Side-chain swaps in a nanobody against a Nocardiopsis peptidoglycan deacetylase

The starting design is a 118-residue nanobody (VHH) that has no reliably predicted position on its target, a peptidoglycan N-acetylglucosamine deacetylase from Nocardiopsis. All structures and effects on binding described here come from computational prediction, and none has been measured in a laboratory.

Target sequence, which may be one domain of the protein: MHRAAVGGVLATTGLLSLTTLPAAAETERTTPDCDNVKCVALTFDDGPGRYTDELLDILDENDAKATFYLLGSKLDSYTEEVERMVDEDHEVGNHTWDHADLADLSAGEIKEDLDRTDKAIKDVTGQMPTTMRPPYGSLSDTARETIDKPMLLWDVDTLDWQHRDPETTVDIAAEETDEGSVLLFHDIHETTVDAIPDVLDTLSEDGYEFVTVDEMMGSEVESGSAYSDARSLD

Starting nanobody sequence: QVQLQESGGGLVQAGGSLRLSCAASGYSVLYLIVGWYRQAPGKEREFVAAIYTPRLTEYADSVKGRFTISRDNAKNTVYLQMNSLKPEDTAVYYCAARKSGGDTFDYWGQGTQVTVSS

Structure prediction before any mutation:
């Protein structure tokens, strides 16, 4: 499932005749086969923000893909960064407009919030988000009945927002991750972004591949259901 | 809404052990930070222990090495194993929770009495 297009021009120096070399063409992403390799999904809540470009650089340098659950209220301030997420083959999902606890909202308010946020994400990225993550992991019966997307929770909470310590973030990720895990991070914190190179290195050494939620489990998740990992999809 | 129910309190001789349970309902303990607090007569409520993840736990100095907090996700329950109990551990023990990402412990159980006799 690996694709490359090759073509190009090479400039040579010296007395030789001009030669044409194939230009490097954009390669399409080859999605890892999660049936045959150990996949995990790194997920980042509450962006876009000040550290988004730095995080994207780190992911690109490590050939890792991730999922971003974005707040609609922040999109206008960081449109180029969000466009970059999609251009670099990351997934963008809906994290509500401004981090409301959905258990406090009526069905109509939930629908309005998610529709507004979906539209804002689609306007920036050209793509409708296929999944959402409820703030706090909070789902009332009303929310479960109203939400018309797969709902992505997590099975590894790094608590990066609480401890603000890169080493602790790495330790939790290293010790708690299994095949099919969904890891929760918050890239609005510098200490989180500082931890990611070591998270990637440590999990890579254990044989994990970093994929989007859609790549890992998207064909098997259902609208209106909540999921913490890929292991229960069978 | 999150509801918490403690159990396992009682009367125990000094040096003995008890295990307290905090059963949560209405929310998965996976997405909660759960702690134990205690209050002795005439004293302020004090922190005892908290569990953030199985790897990340916190203890008050007065109980460190004697108490162990743990979580059973399948039973949606948090435990406080209390060993080497002392008369000064006598208190009402409260389970408390906050949602992950929340600011404060907003959800409290009714409390369970622990009495340690000399």
């Amino acid at each position: 499932m690996h694709r490359a297009a090759v073509g190009g021009v090479l400039a040579t120096t010296g007395l030789l005749s001009l030669t044409t070399l194939p230009a490097a063409a954009e390669t399409e992403r080859t999605t890892p086969d999660c049936d045959n390799v150990k996949c995990v999904a790194l997920t980042f809540d509450d962006g876009p923000g000040r550290y988004t470009d730095e995080l994207l650089d780190i992911l690109d340098e490590n050939d890792a893909k991730a999922t971003f659950y974005l707040l609609g209220s922040k999109l206008d301030s960081y449109t180029e960064e969000v466009e970059r997420m999609v251009d670099e083959d990351h997934e963008v999902g809906n994290h509500t407009w401004d981090h409301a606890d959905l258990a406090d909202l009526s069905a109509g308010e939930i629908k309005e919030d998610l529709d507004r946020t979906d539209k804002a994400i689609k306007d920036v990225t050209g793509q409708m988000p296929t999944t959402m993550r409820p703030p706090y992991g909070s789902l009332s019966d009303t929310a479960r009945e109203t939400i018309d997307k797969p709902m992505l929770l997590w099975d590894v909470d790094t608590l990066d927002w609480q401890h603000r310590d890169p080493e602790t973030t790495v330790d939790i990720a290293a010790e708690e991750t299994d095949e099919g895990s969904v890891l929760l991070f918050h890239d609005i914190h510098e200490t989180t972004v500082d931890a990611i190179p070591d998270v990637l290195d440590t999990l890579s050494e254990d044989g994990y591949e970093f994929v989007t939620v859609d790549e890992m489990m998207g064909s098997e998740v259902e609208s209106g259901s909540a999921y913490s990992d890929a292991r229960s999809l069978d | 809404q999150v509801q918490l129910q403690e159990s396992g309190g009682g009367l125990v001789q000094a040096g003995g052990s008890l295990r307290l349970s905090c059963a949560a309902s209405g929310y998965s303990v996976l997405y909660l930070i759960v702690g134990w607090y205690r209050q002795a007569p005439g004293k302020e409520r004090e922190f005892v222990a908290a569990i953030y993840t199985p790897r990340l736990t916190e203890y008050a100095d007065s109980v460190k090495g004697r108490f162990t907090i743990s979580r059973d996700n399948a039973k949606n329950t948090v435990y406080l194993q209390m060993n080497s109990l002392k008369p000064e551990d006598t208190a009402v023990y409260y389970c408390a929770a906050r949602k992950s990402g929340g600011d404060t412990f907003d959800y409290w159980g009714q409390g369970t009495q622990v009495t340690v006799s000399s």

Residues are numbered sequentially along each chain, not by an antibody scheme. Each step makes a swap in the reference, meaning the best design so far, and is compared with it. The binder's variable loops are called CDR1, CDR2 and CDR3.

1. Summary for P54A: a predicted setback. The swap replaces a proline in the binder's CDR2 with alanine, which is smaller and leaves the backbone freer to move. Neither version settles convincingly on the target, so there are no contacts to explain the result. The starting design remains the reference.

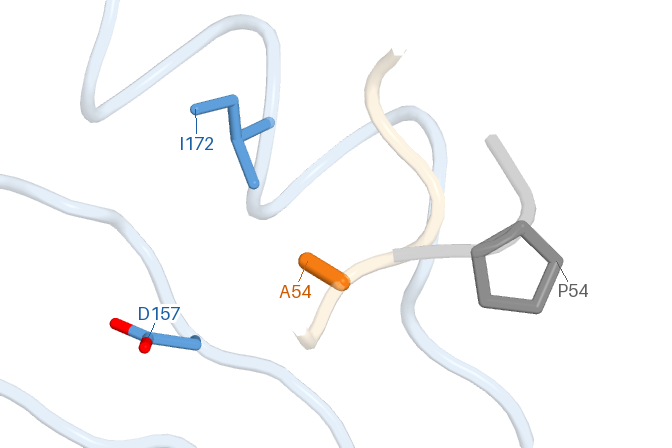
P54A near target D157 and I172, with the old binder laid onto the new pose, the old side chain in gray, the new one in orange and the target's residues in blue. These views use one predicted model apiece and draw its polar contacts as dashes; the description keeps to bonds found in a majority of the models.

2. Relative to the reference, G101Y is predicted to disfavor complex formation. A large aromatic side chain enters CDR3 where glycine has none. The binder's placement is uncertain both before and after, so the cause could be added bulk, lost flexibility or something else. The swap is dropped.

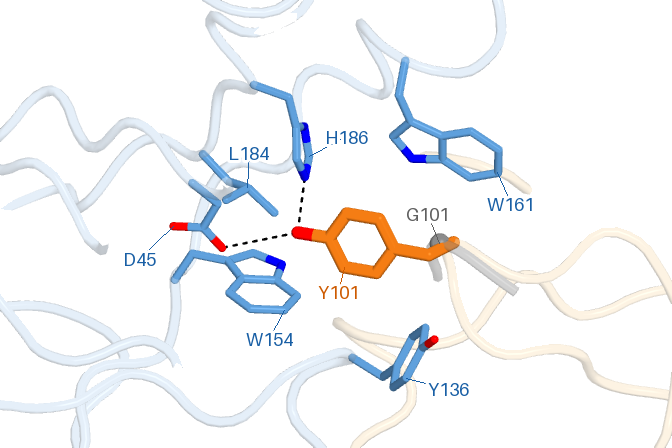
G101Y, drawn with target D45, Y136, W154, W161, L184 and H186.

3. Judged against the reference, K99G confers diminished binding in the model. It removes a long, positively charged side chain from CDR3 and is likely to loosen the loop. With no dependable pose for either design, the loss cannot be traced to a particular contact. The binder keeps K99.

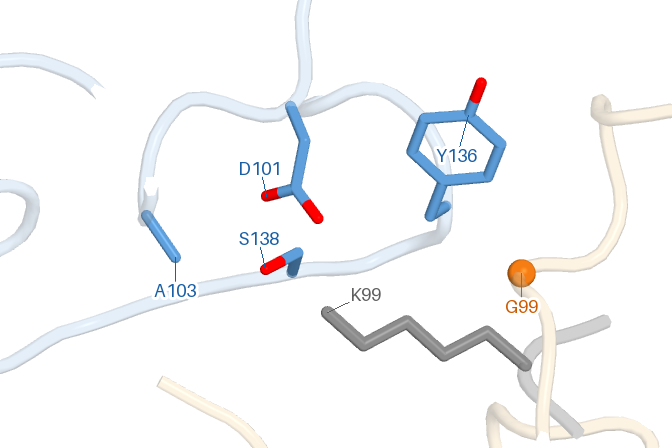
K99G, drawn with target D101, A103, Y136 and S138.

4. The prediction flags D103L as a possible affinity loss. An acidic residue in the binder's CDR3 becomes a hydrophobic one of similar branching. The complex is poorly defined with either residue, which leaves the reason open. The binder keeps D103.

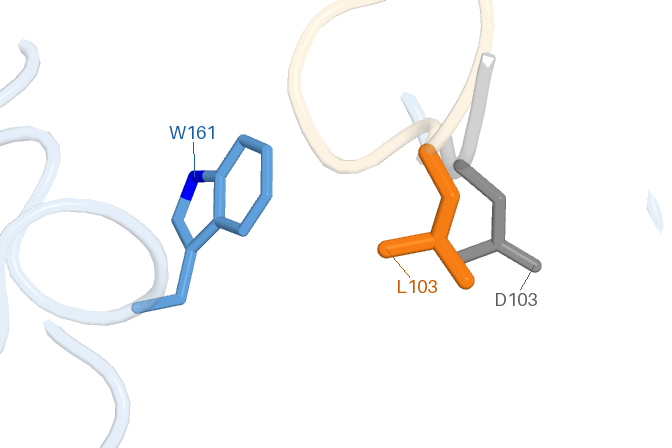
D103L, drawn with target W161.

5. Variant Y52T, modelled against the target, shows a loss in affinity. The swap trades an aromatic ring in CDR2 for a short, branched side chain with much less surface for packing. Again neither design has a trustworthy pose, so no specific contact can be blamed. Y52 stays.

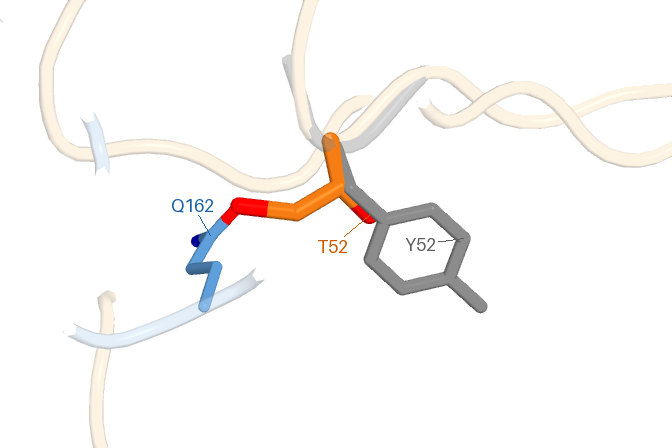
Y52T near target Q162, with the old binder laid onto the new pose.

6. After G102V, the binder is expected to hold the target about as tightly as the reference does. Valine adds a small hydrophobic side chain to CDR3, and the binder's position remains unresolved. The site appears to tolerate a side chain, although this one brings no evident benefit. The starting design is still the reference.

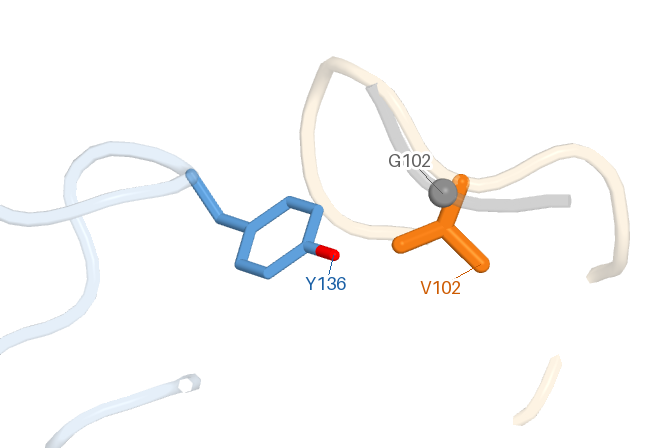
G102V, drawn with target Y136.

7. Summary for G102R: a predicted improvement. Where the glycine version has no defined interface, binder R102 forms salt bridges with target D101 and D104 and lies against target Y136. Arginine suits such a patch, since its positive tip can pair with carboxylates while its long stem rests on an aromatic ring. Valine made no appreciable difference here, which suggests that charge and reach matter more than simply filling the position. G102R is carried forward in the new reference.

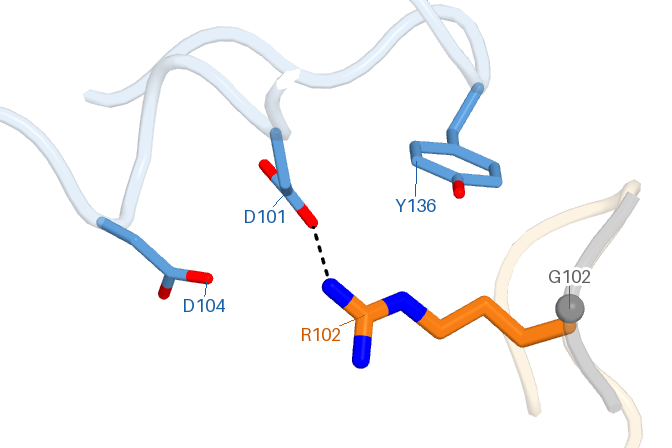
G102R, drawn with target D101, D104 and Y136.

8. Relative to the reference, S100N seems to disfavor complex formation in the model. Binder S100, in CDR3, makes a hydrogen bond to D157 in a target loop. With asparagine there, the binder can no longer be placed with confidence. Asparagine is also polar, but its longer amide may fit less well than serine's compact hydroxyl. S100 is retained.

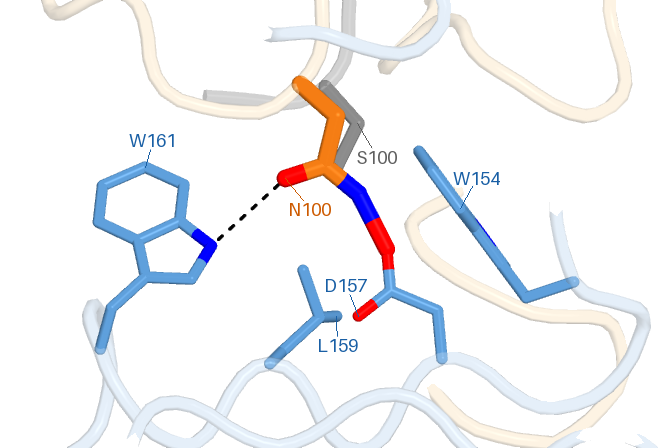
S100N, drawn with target W154, D157, L159 and W161.

9. Judged against the reference, Y31N confers improved predicted binding. The tyrosine, in CDR1, rests against target L153 and W154 and hydrogen-bonds to the backbone of W154. Asparagine preserves these contacts and adds a hydrogen bond to target S228. Elsewhere, binder Y27 comes to lie against target G137, while binder R102 loses its salt bridge to target D104. A plausible reading is that this site has no need for a large ring and suits a small amide that can both donate and accept hydrogen bonds. The reference now carries Y31N+G102R.

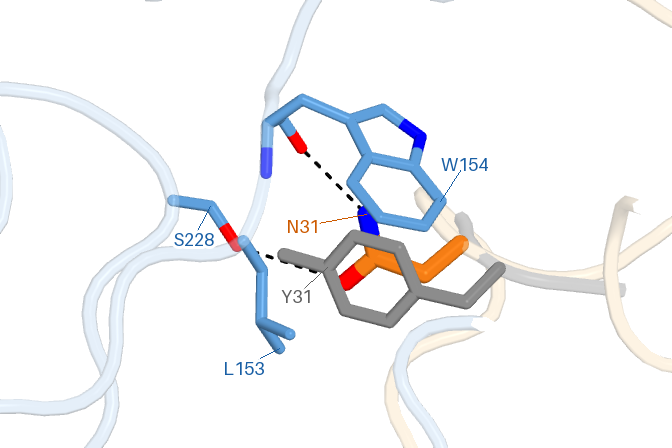
Y31N, drawn with target L153, W154 and S228.

10. The prediction flags S100M as a large loss of affinity. Methionine lacks the hydroxyl with which serine can bond to target D157, and the variant has no reliable pose. A long, nonpolar side chain is a poor partner for a carboxylate. Since polar asparagine also fared worse, size is probably part of the problem as well. The swap is discarded.

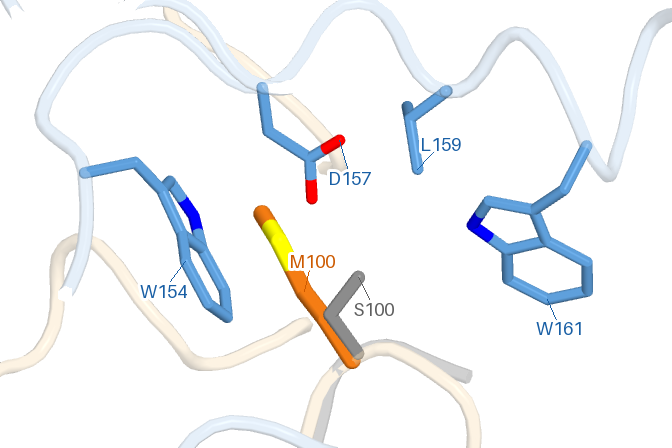
S100M near target W154, D157, L159 and W161, with the variant laid onto the earlier design's pose.

11. Variant Y52M, modelled against the target, shows essentially no change in affinity. Tyrosine at this CDR2 position packs against target L159, and methionine does the same. Together with the loss for the shorter threonine in step 5, this suggests that the site needs enough nonpolar surface to reach the leucine, whether aromatic or not. The reference keeps Y52.

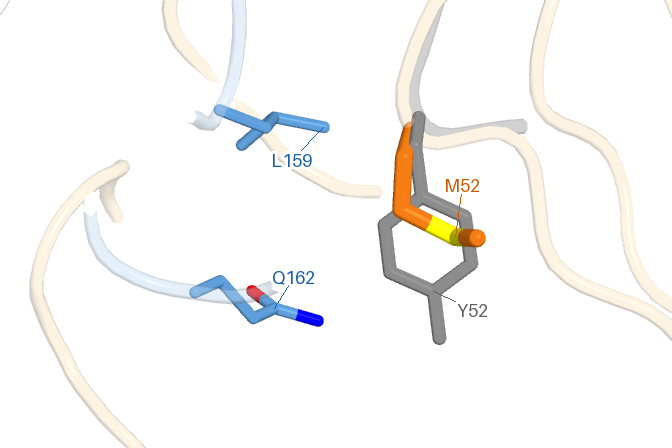
Y52M, drawn with target L159 and Q162.

12. After S100N, now made in the Y31N+G102R background, the binder is predicted to hold the target far more loosely than the reference does. This time the asparagine has a defined position, where it keeps the hydrogen bond to target D157 and presses against target W154. Those contacts do not explain the large loss. They do show that bonding to D157 is not sufficient, and the results at this position are consistent with a preference for serine's small size. S100 stays.

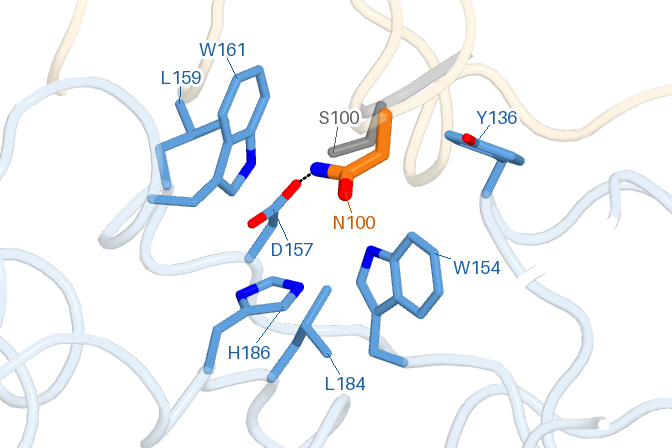
S100N, drawn with target Y136, W154, D157, L159, W161, L184 and H186.

13. Summary for Y52R: a major predicted setback. The reference has tyrosine against target L159, whereas the arginine variant finds no convincing position on the target. Arginine is long enough, but it would bring a charge to a hydrophobic contact. With methionine tolerated and threonine disfavored, the likely requirement is a sizeable, uncharged side chain. The swap is dropped.

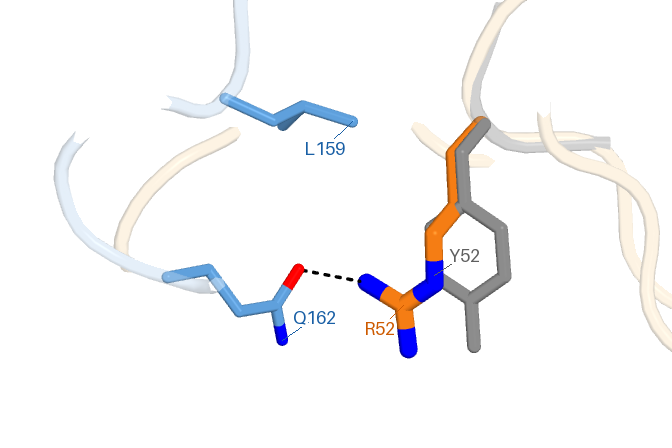
Y52R, drawn with target L159 and Q162.

14. Relative to the reference, G101W is computed to disfavor complex formation strongly. Binder G101 only grazes target Y136 and W161, and with tryptophan in its place the pose becomes uncertain. Light contact at a glycine need not mean that there is a cavity to fill. As tyrosine also lost ground in step 2, the loop may pass too close to the target for a ring, or may need a backbone shape that glycine adopts easily. G101 is retained.

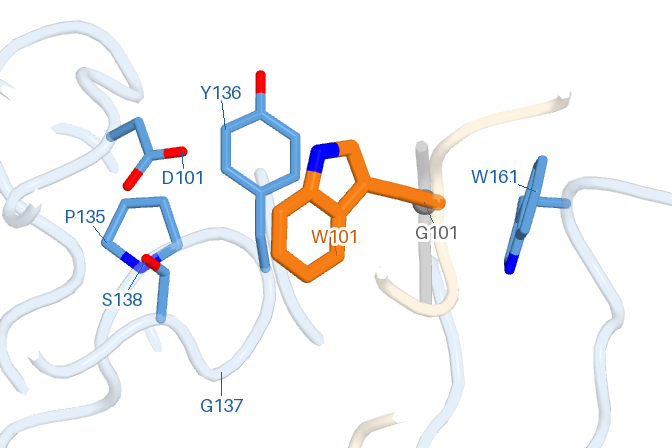
G101W, drawn with target D101, P135, Y136, G137, S138 and W161.

15. Judged against the reference, G101P confers greatly diminished binding in the model. The glancing contacts with target Y136 and W161 again give way to an ill-defined complex. Proline is much smaller than tryptophan or tyrosine but tightly restricts the backbone. The losses with all three suggest that glycine's flexibility may matter as well as its size. The reference is unchanged.

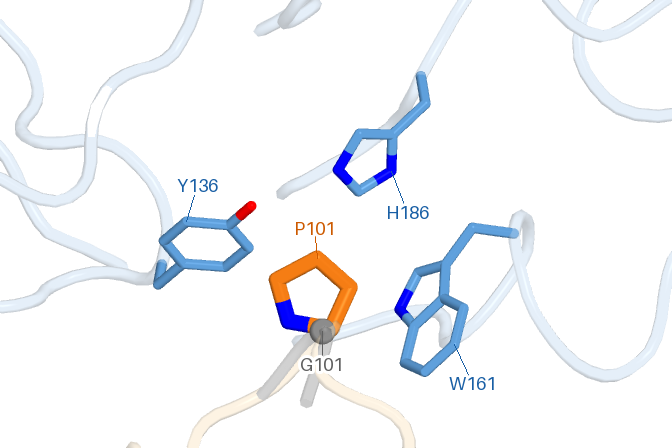
G101P, drawn with target Y136, W161 and H186.

16. The prediction flags P54R as a possible affinity gain. Proline at this CDR2 position hardly reaches target E176. Arginine lies along E176, hydrogen-bonds to its backbone and forms a salt bridge with target D178. It also comes near the positive charge of target R231, a likely cost that seems to be outweighed. Elsewhere, binder S100 gains a hydrogen bond to target W161, and binder Y27 loses one to the backbone of target Y136. Alanine fared worse here, albeit in the starting design, so the gain probably comes from arginine's length and charge more than from removing proline. P54R is carried forward.

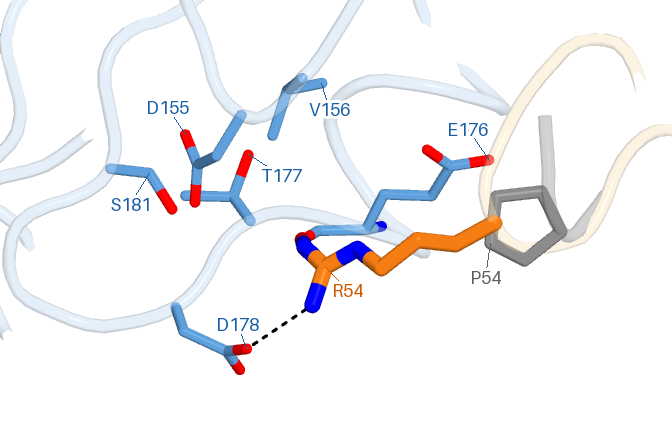
P54R, drawn with target D155, V156, E176, T177, D178 and S181.

The best design overall is Y31N+P54R+G102R. It is predicted to bind far better than the starting design, and its interface is modelled with confidence.

Final nanobody sequence: QVQLQESGGGLVQAGGSLRLSCAASGYSVLNLIVGWYRQAPGKEREFVAAIYTRRLTEYADSVKGRFTISRDNAKNTVYLQMNSLKPEDTAVYYCAARKSGRDTFDYWGQGTQVTVSS

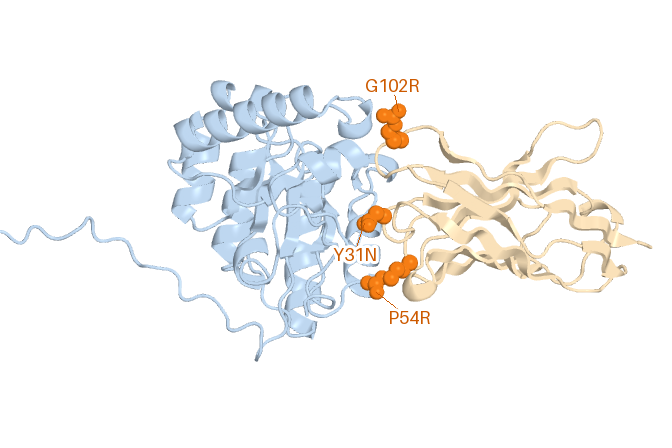
The whole final complex, with the target in pale blue, the binder in pale orange and the side chains changed by Y31N+P54R+G102R as orange spheres.

Against this target, the predictions favor a binder that engages with all three loops and brings long, positive side chains to the acidic patches. In CDR3, R102 pairs with target D101 and rests on Y136. In CDR2, R54 reaches target E176 and D178. In CDR1, a compact amide is preferred to tyrosine at position 31, where it bonds to target S228 and the backbone of W154. Binder position 52 appears to need a sizeable, uncharged side chain against target L159, with tyrosine and methionine serving about equally.

Unchanged residues complete the modelled interface. Binder Y27 meets target G137, binder L30 lies against target D155, and binder T53 and R55 both hydrogen-bond to target E176. Binder R98 and K99 hydrogen-bond to target Q162 and S138, respectively. Of these, only K99 is varied, and glycine there is disfavored, so the preferences of the others remain untested.

The predictions also favor keeping the middle of CDR3 small, with serine at binder position 100 bonding to target D157 and W161, and glycine at position 101. The swaps they most strongly advise against are longer side chains at 100, a bulky ring or proline at 101, and arginine at 52.